Biochemist: The target is an FeS cluster biogenesis domain-containing protein from Weissella, possibly a single domain of it: MEIIFSDKAKARIERDLMPGKVLVLDFDDGVGPFSDAATCTLDVSFNLLVVDPDELTKDFDTTITSNLGDVYIKEYAKNQMDEHMRMDLDKYLRFQLTSDSGMLDPNITLLVH

The starting design is a 63-residue minibinder: DEEFKEDVNYFLYYVFKNNTIDYIKEARKAGSSEEAERIKKQYERDQKILMAVSREIARIYLN

Predicted complex (target, then binder):
Amino acid sequence: MEIIFSDKAKARIERDLMPGKVLVLDFDDGVGPFSDAATCTLDVSFNLLVVDPDELTKDFDTTITSNLGDVYIKEYAKNQMDEHMRMDLDKYLRFQLTSDSGMLDPNITLLVH
Amino acid sequence: DEEFKEDVNYFLYYVFKNNTIDYIKEARKAGSSEEAERIKKQYERDQKILMAVSREIARIYLN
């Protein structure tokens, strides 16, 4: 299972991916330290995060490979993923996750901690 | 037709999203670990089917 970040997506993320930081692809289902607990509406989507490794909880026990290094995920988030994924950045600076199964998420936000 | 391809992409996305939202709602209502496991297994099977169907639809219509 892998993610290929486009050149534009890679360039944007590299601005914040400082040495010692890690990438997280968080399927925000309300579980984990990066969930938006203030949201009253049940909505599920991916967030892309740049964090310190010490912010990772036991929920983020799995990695997938990418052209930006390992990306941390919750293991069961694989139910929302495909074997070969691409992460693009559109003209509105929104990240889009796609695969052979089509669009997995059209609007992913990059969050830097 | 780029508009049609975009519509197909968003349709597939919303099908996956709604199935996942329904699962989370049902899992939160589970009264036992046995019920929660049954709900989880059904969801995992449904996601596999949706992913396989979506792959074929994407092959035909999204290139």
């Amino acid at each position: 299972m892998e993610i290929i970040f486009s050149d534009k997506a890679k360039a944007r993320i590299e601005r914040d991916l400082m040495p010692g930081k890690v990438l997280v692809l968080d399927f925000d289902d309300g579980v984990g330290p990066f969930s938006d607990a203030a949201t009253c509406t049940l909505d599920v989507s991916f967030n892309l995060l740049v964090v310190d490794p010490d912010e990772l909880t036991k929920d983020f026990d799995t990695t997938i490979t990418s052209n930006l290094g390992d990306v941390y995920i919750k293991e069961y988030a694989k139910n929302q993923m495909d074997e070969h994924m691409r992460m693009d950045l559109d003209k509105y600076l929104r990240f889009q996750l796609t695969s052979d199964s089509g669009m997995l998420d059209p609007n992913i936000t990059l969050l830097v901690h | 037709d780029e508009e049609f391809k975009e519509d197909v992409n968003y349709f597939l996305y919303y099908v996956f999203k709604n199935n996942t939202i329904d699962y989370i709602k049902e899992a939160r209502k589970a009264g036992s670990s046995e019920e929660a496991e049954r709900i989880k297994k059904q969801y995992e099977r449904d996601q596999k089917i949706l992913m396989a169907v979506s792959r074929e639809i994407a092959r035909i219509y999204l290139n």

Where do they meet?

Structural biologist: The binder's first helix lies against target residues Phe27, Leu42 to Val44, Gln80 and Met103 to Pro106. Its second meets Asn79 to Asp82, on and just beyond a target helix, and the loop at Asp100 and Ser101. Every structure and binding outcome here is computed rather than measured.

Biochemist: Take glycine in place of the binder's Ser54, with isoleucine in place of Leu62. Is this variant predicted to bind less well than the starting design?

Structural biologist: No, it is predicted to bind better, so this becomes the parent, the design that further substitutions build on. Ser54 rested against target Ser101, which glycine only grazes, and either residue at 62 just brushes target Gly102. The binder's Phe16 gains target Ser101 and Leu104, which may help, but neither substitution can be credited alone.

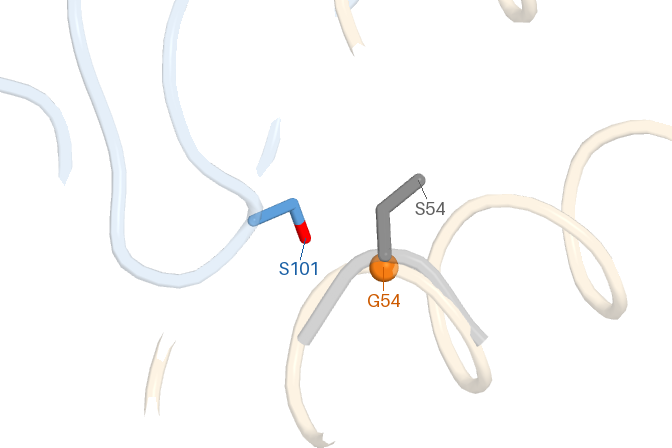
Glycine in place of Ser54 near target Ser101, with the old side chain gray, the new one orange and target residues blue. Only one of the repeated predictions is pictured each time, with dashes for its possible hydrogen bonds; some don't hold up in repeat predictions, and the text doesn't count them.

Biochemist: Does arginine in place of Gly54 make a weaker or stronger partner?

Structural biologist: Stronger, the predictions say, and it is kept. Arginine lies against target Ser101 and Leu104 and hydrogen-bonds to the Met103 backbone, although the binder's Phe16 loses its new contacts. A long side chain with hydrogen-bond donors at its tip probably reaches what glycine cannot.

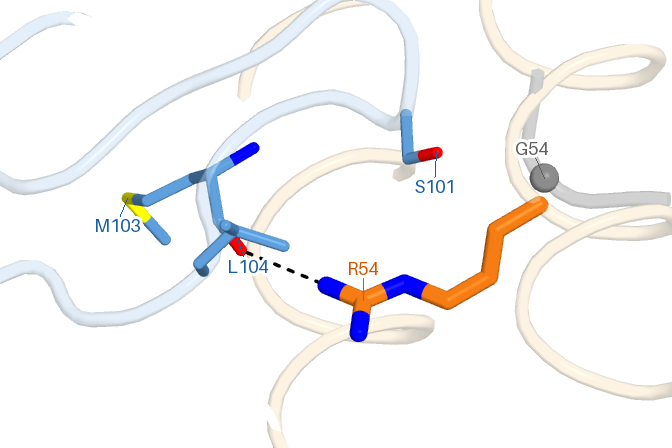
Arginine in place of Gly54, with target Ser101, Met103 and Leu104.

Biochemist: Is phenylalanine in place of Tyr43 better, worse or the same as the parent?

Structural biologist: Better, as modelled, and it carries forward. Tyrosine touched target Asn79 and hydrogen-bonded to Gln80, whereas phenylalanine, lacking the hydroxyl, hardly meets either. The contacts don't explain the gain.

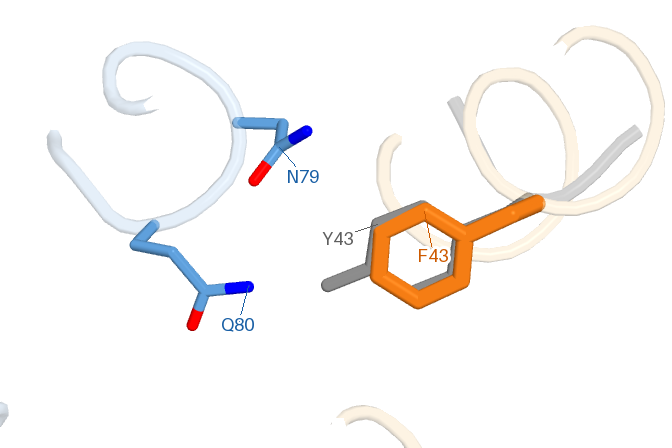
Phenylalanine in place of Tyr43, with target Asn79 and Gln80.

Biochemist: Is the variant with leucine in place of Ile24 and phenylalanine in place of Gln47 expected to bind less well?

Structural biologist: No, comparable binding is expected, so the parent stays. Leucine keeps target Leu42 and adds Asp29. Phenylalanine gives up glutamine's hydrogen bond to the target's Asn79 backbone but sits against Asn79 and Gln80. Gains and losses may cancel.

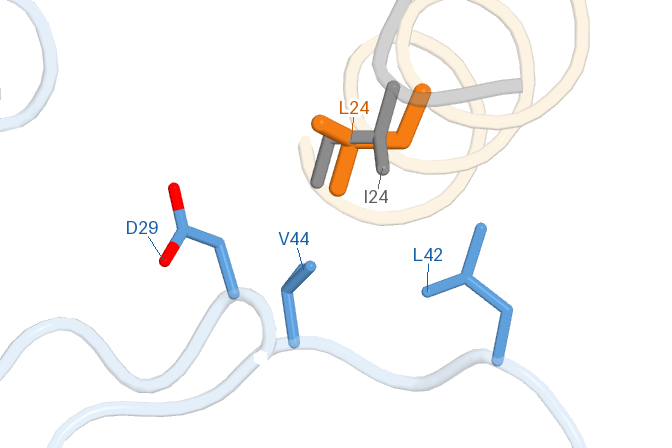
Leucine in place of Ile24, with target Asp29, Leu42 and Val44.

Biochemist: Is the variant with arginine in place of Tyr10 a weaker or stronger partner?

Structural biologist: Predicted to be weaker, so Tyr10 remains. Its ring lay against target Met103 and Pro106, while arginine finds no lasting contact. That nonpolar patch probably suits a ring better than a flexible, charged chain.

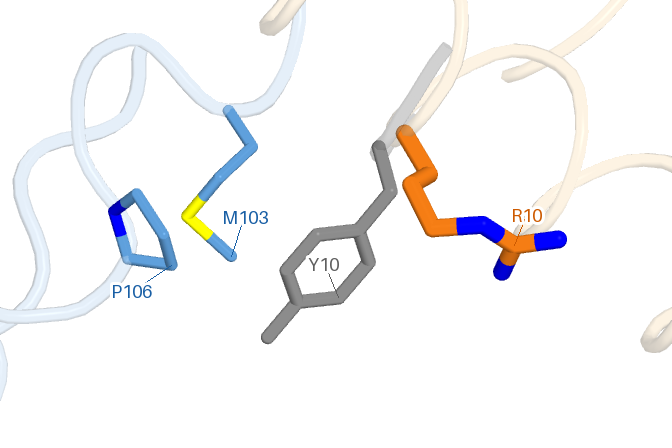
Arginine in place of Tyr10, with target Met103 and Pro106.

Biochemist: How does glycine in place of Ala58, with threonine in place of Asn63, compare with the parent?

Structural biologist: Far worse in the predictions, and both are dropped. Alanine's methyl touched target Ser101, and Asn63 hydrogen-bonded to the target's Asp100 backbone. Neither replacement holds a contact. Glycine may also loosen the helix, but the two effects can't be separated.

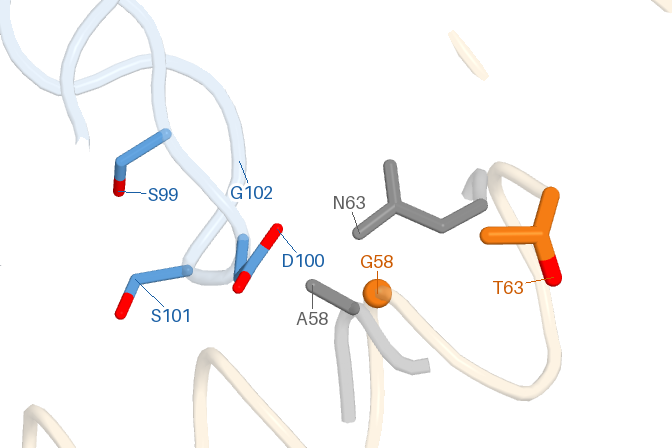
Glycine in place of Ala58 and threonine in place of Asn63, with target Ser99, Asp100, Ser101 and Gly102.

Biochemist: Does predicted binding fall with serine in place of Arg54?

Structural biologist: Yes, predicted binding is much weaker, so arginine stays. Serine still touches target Ser101 but loses Leu104 and the hydrogen bonds to the Ser101 and Met103 backbone. It seems too short to span the gap.

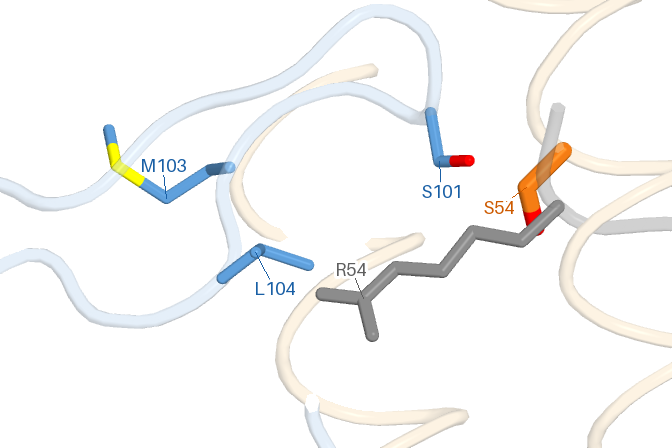
Serine in place of Arg54, with target Ser101, Met103 and Leu104.

Biochemist: Does methionine in place of Lys17 weaken or strengthen the pairing?

Structural biologist: It weakens it, by prediction, and is set aside. Lysine formed a salt bridge with target Asp43 and a hydrogen bond to the Val44 backbone. Methionine lies against target Phe27 and Val44, but nonpolar contact apparently cannot replace the charged amino group.

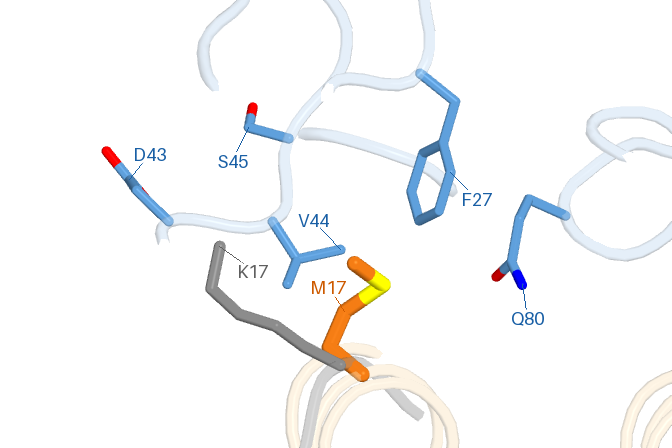
Methionine in place of Lys17, with target Phe27, Asp43, Val44, Ser45 and Gln80.

Biochemist: And serine in place of Asn9: better, worse or the same?

Structural biologist: Far worse, as computed, so the parent is unchanged. Asparagine nestled against target Met103 and hydrogen-bonded to its backbone, while serine only skims Gly102 and Met103. Being polar is probably not enough without the amide's reach.

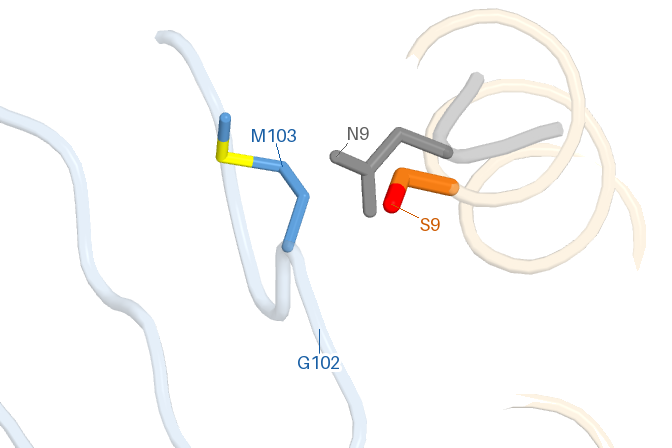
Serine in place of Asn9, with target Gly102 and Met103.

Biochemist: Is asparagine in place of Ile21, with methionine in place of Gln47, expected to bind less well?

Structural biologist: No, it is expected to bind better, and this is the new parent. Position 21 trades nonpolar contact with target Leu42 and Val44 for hydrogen bonds to Asp43 and the Val44 backbone. Methionine still touches target Asn79, without glutamine's hydrogen bond. Either substitution, or both, could be responsible.

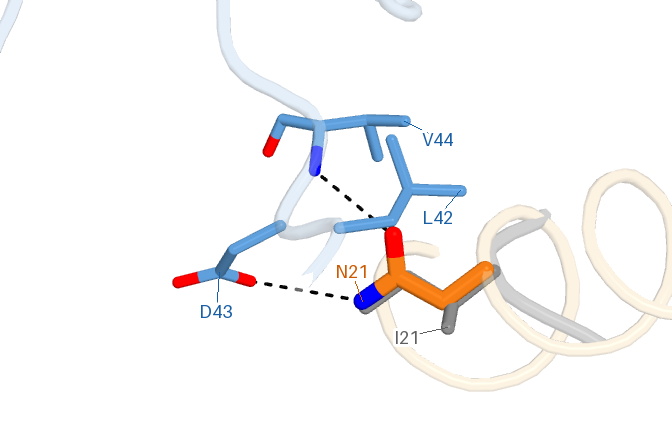
Asparagine in place of Ile21, with target Leu42, Asp43 and Val44.

Biochemist: In this parent, does serine in place of Arg54 give a weaker or stronger partner?

Structural biologist: A much weaker one is predicted, so it is discarded. Target Leu104 and the Met103 backbone again go out of reach. The binder's Asn21 also loses its bond to target Asp43, suggesting that Arg54 helps seat the whole binder.

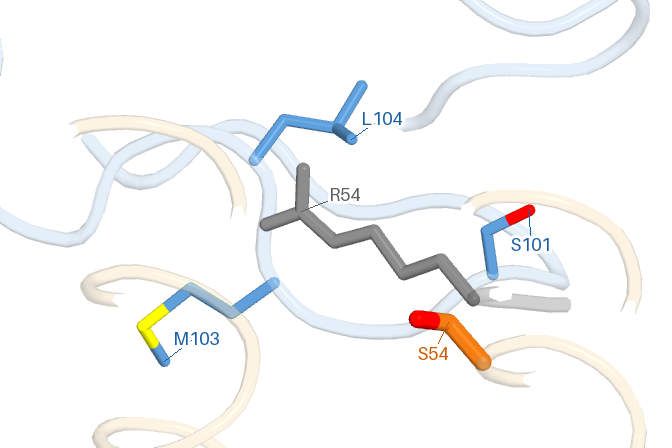
Serine in place of Arg54, beside target Ser101, Met103 and Leu104.

Biochemist: Is asparagine in place of Lys17 better, worse or the same?

Structural biologist: Far worse by prediction, and Lys17 stays. The variant has no reliable modelled placement on the target, so I can't describe its contacts. Like methionine, asparagine lacks the charge to pair with target Asp43, and it is shorter too, which may explain the larger loss.

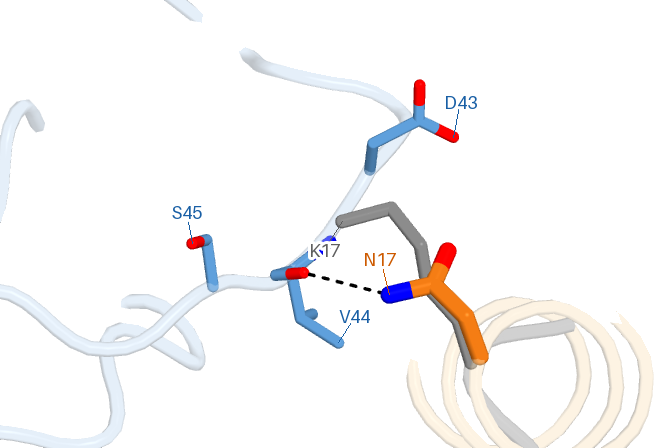
Asparagine in place of Lys17, with target Asp43, Val44 and Ser45.

Biochemist: Is the variant with leucine in place of Ile24 and serine in place of Arg54 predicted to bind less well?

Structural biologist: Yes, it is predicted to bind far less well, and neither substitution is kept. Leucine retains target Asp29 but loses Leu42, and serine again holds only Ser101. Serine alone caused a large predicted loss in this parent, so it is the likely cause.

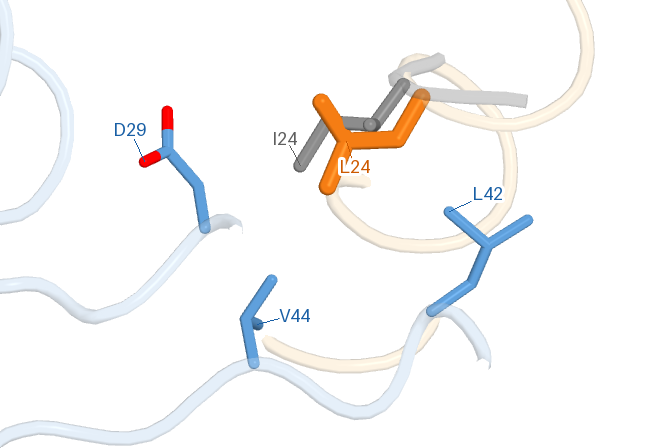
Leucine in place of Ile24, beside target Asp29, Leu42 and Val44.

Biochemist: With isoleucine in place of Asn21 and aspartate in place of Glu44, is the binder a weaker or stronger partner?

Structural biologist: Neither, as modelled, so the parent stands. Isoleucine swaps asparagine's hydrogen bonds for contact with target Leu42 and Val44. The binder's Glu44 only brushed target Tyr76 and Asn79, while aspartate hydrogen-bonds to Asn79. Either that offsets a loss, or position 21 accepts both chemistries.

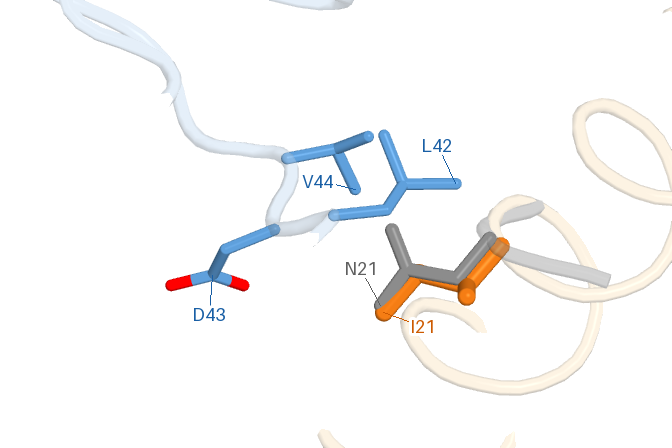
Isoleucine in place of Asn21, with target Leu42, Asp43 and Val44.

Biochemist: How does aspartate in place of Glu44 fare with serine in place of Arg54?

Structural biologist: Far worse than the parent, the predictions say, and both are left behind. No dependable arrangement of the complex emerges, so the new contacts are unknown. Losing arginine's hold on target Met103 and Leu104 could account for the decline, though aspartate may contribute.

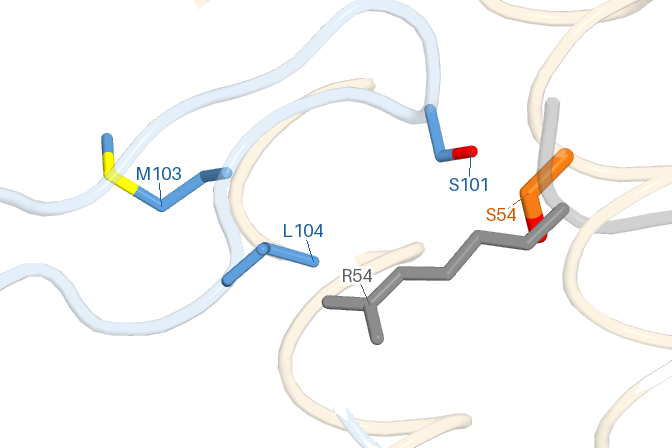
Serine in place of Arg54, shown with target Ser101, Met103 and Leu104.

Biochemist: Is the variant with arginine in place of Phe16 expected to bind less well than the parent?

Structural biologist: No, better binding is expected, and it is adopted. Phenylalanine had no consistent contact in the parent, whereas arginine hydrogen-bonds to target Gln80 and the Leu104 backbone. Its length and multiple donors probably let it link these two parts of the site.

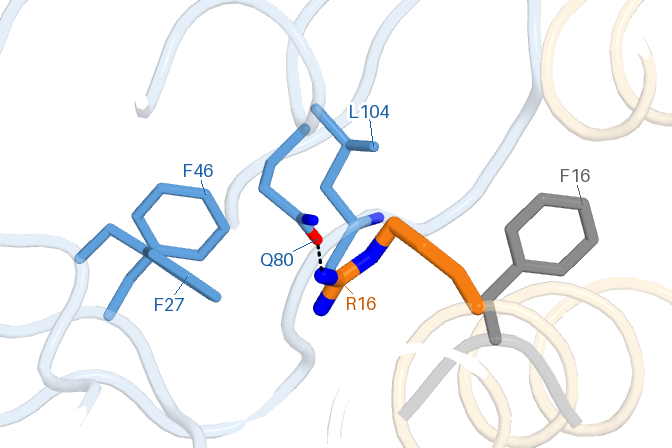
Arginine in place of Phe16, with target Phe27, Phe46, Gln80 and Leu104.

Biochemist: Do isoleucine in place of Asn21 and leucine in place of Ile24 make a weaker or stronger partner?

Structural biologist: Neither, by prediction, so the parent is retained. Isoleucine rests against target Asp43 and Val44 instead of hydrogen-bonding to them, and leucine only grazes Leu42, which Ile24 met firmly. This again suggests that the hydrogen bonds at 21 are dispensable.

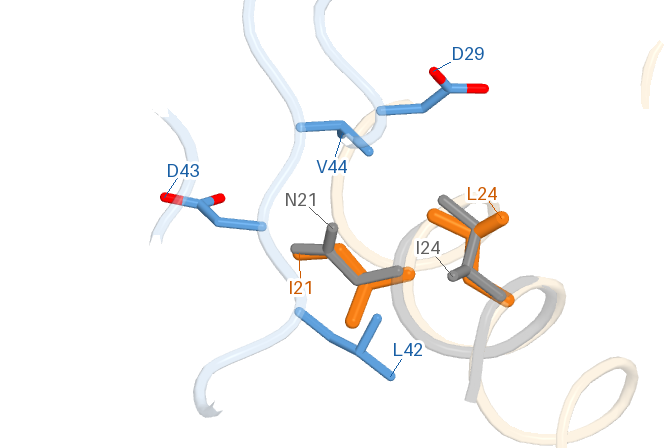
Isoleucine in place of Asn21 and leucine in place of Ile24, with target Asp29, Leu42, Asp43 and Val44.

Biochemist: Which design comes out best overall?

Structural biologist: The variant that introduced Arg16, which also carries Asn21, Phe43, Met47, Arg54 and Ile62. Its interface is modelled with confidence, and its predicted binding is far better than the starting design's: DEEFKEDVNYFLYYVRKNNTNDYIKEARKAGSSEEAERIKKQFERDMKILMAVRREIARIYIN

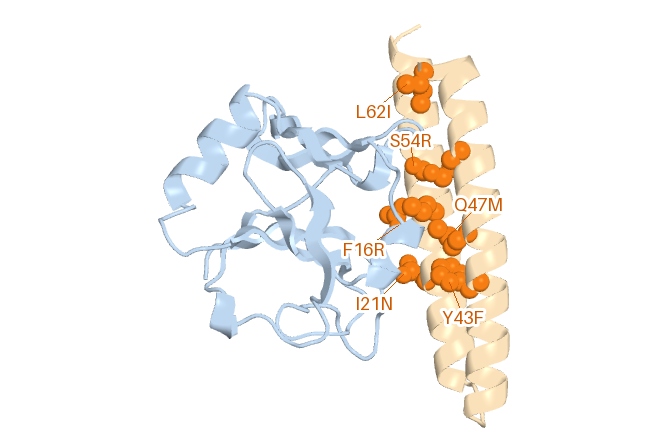
The final complex, with the target pale blue, the binder pale orange and side chains that differ from the start as orange spheres.

Biochemist: What does this target want from a binder?

Structural biologist: The predictions favor side chains that can reach and hydrogen-bond to its backbone. The binder's Asn9 and Arg54 do so at target Met103, Arg16 at Leu104, and Lys17 at Val44 while also pairing its charge with Asp43. The predictions also favor an aromatic ring at binder position 10, against target Pro106, and phenylalanine over tyrosine at 43. The binder's Tyr13, Thr20 and Arg55 make further modelled contacts, though none is varied here. Binder positions 21, 24 and 47 look more tolerant, judging only from paired substitutions.

The predictions argue against serine at binder positions 9 or 54, uncharged replacements for Lys17, arginine at 10, and giving up Ala58 and Asn63 together.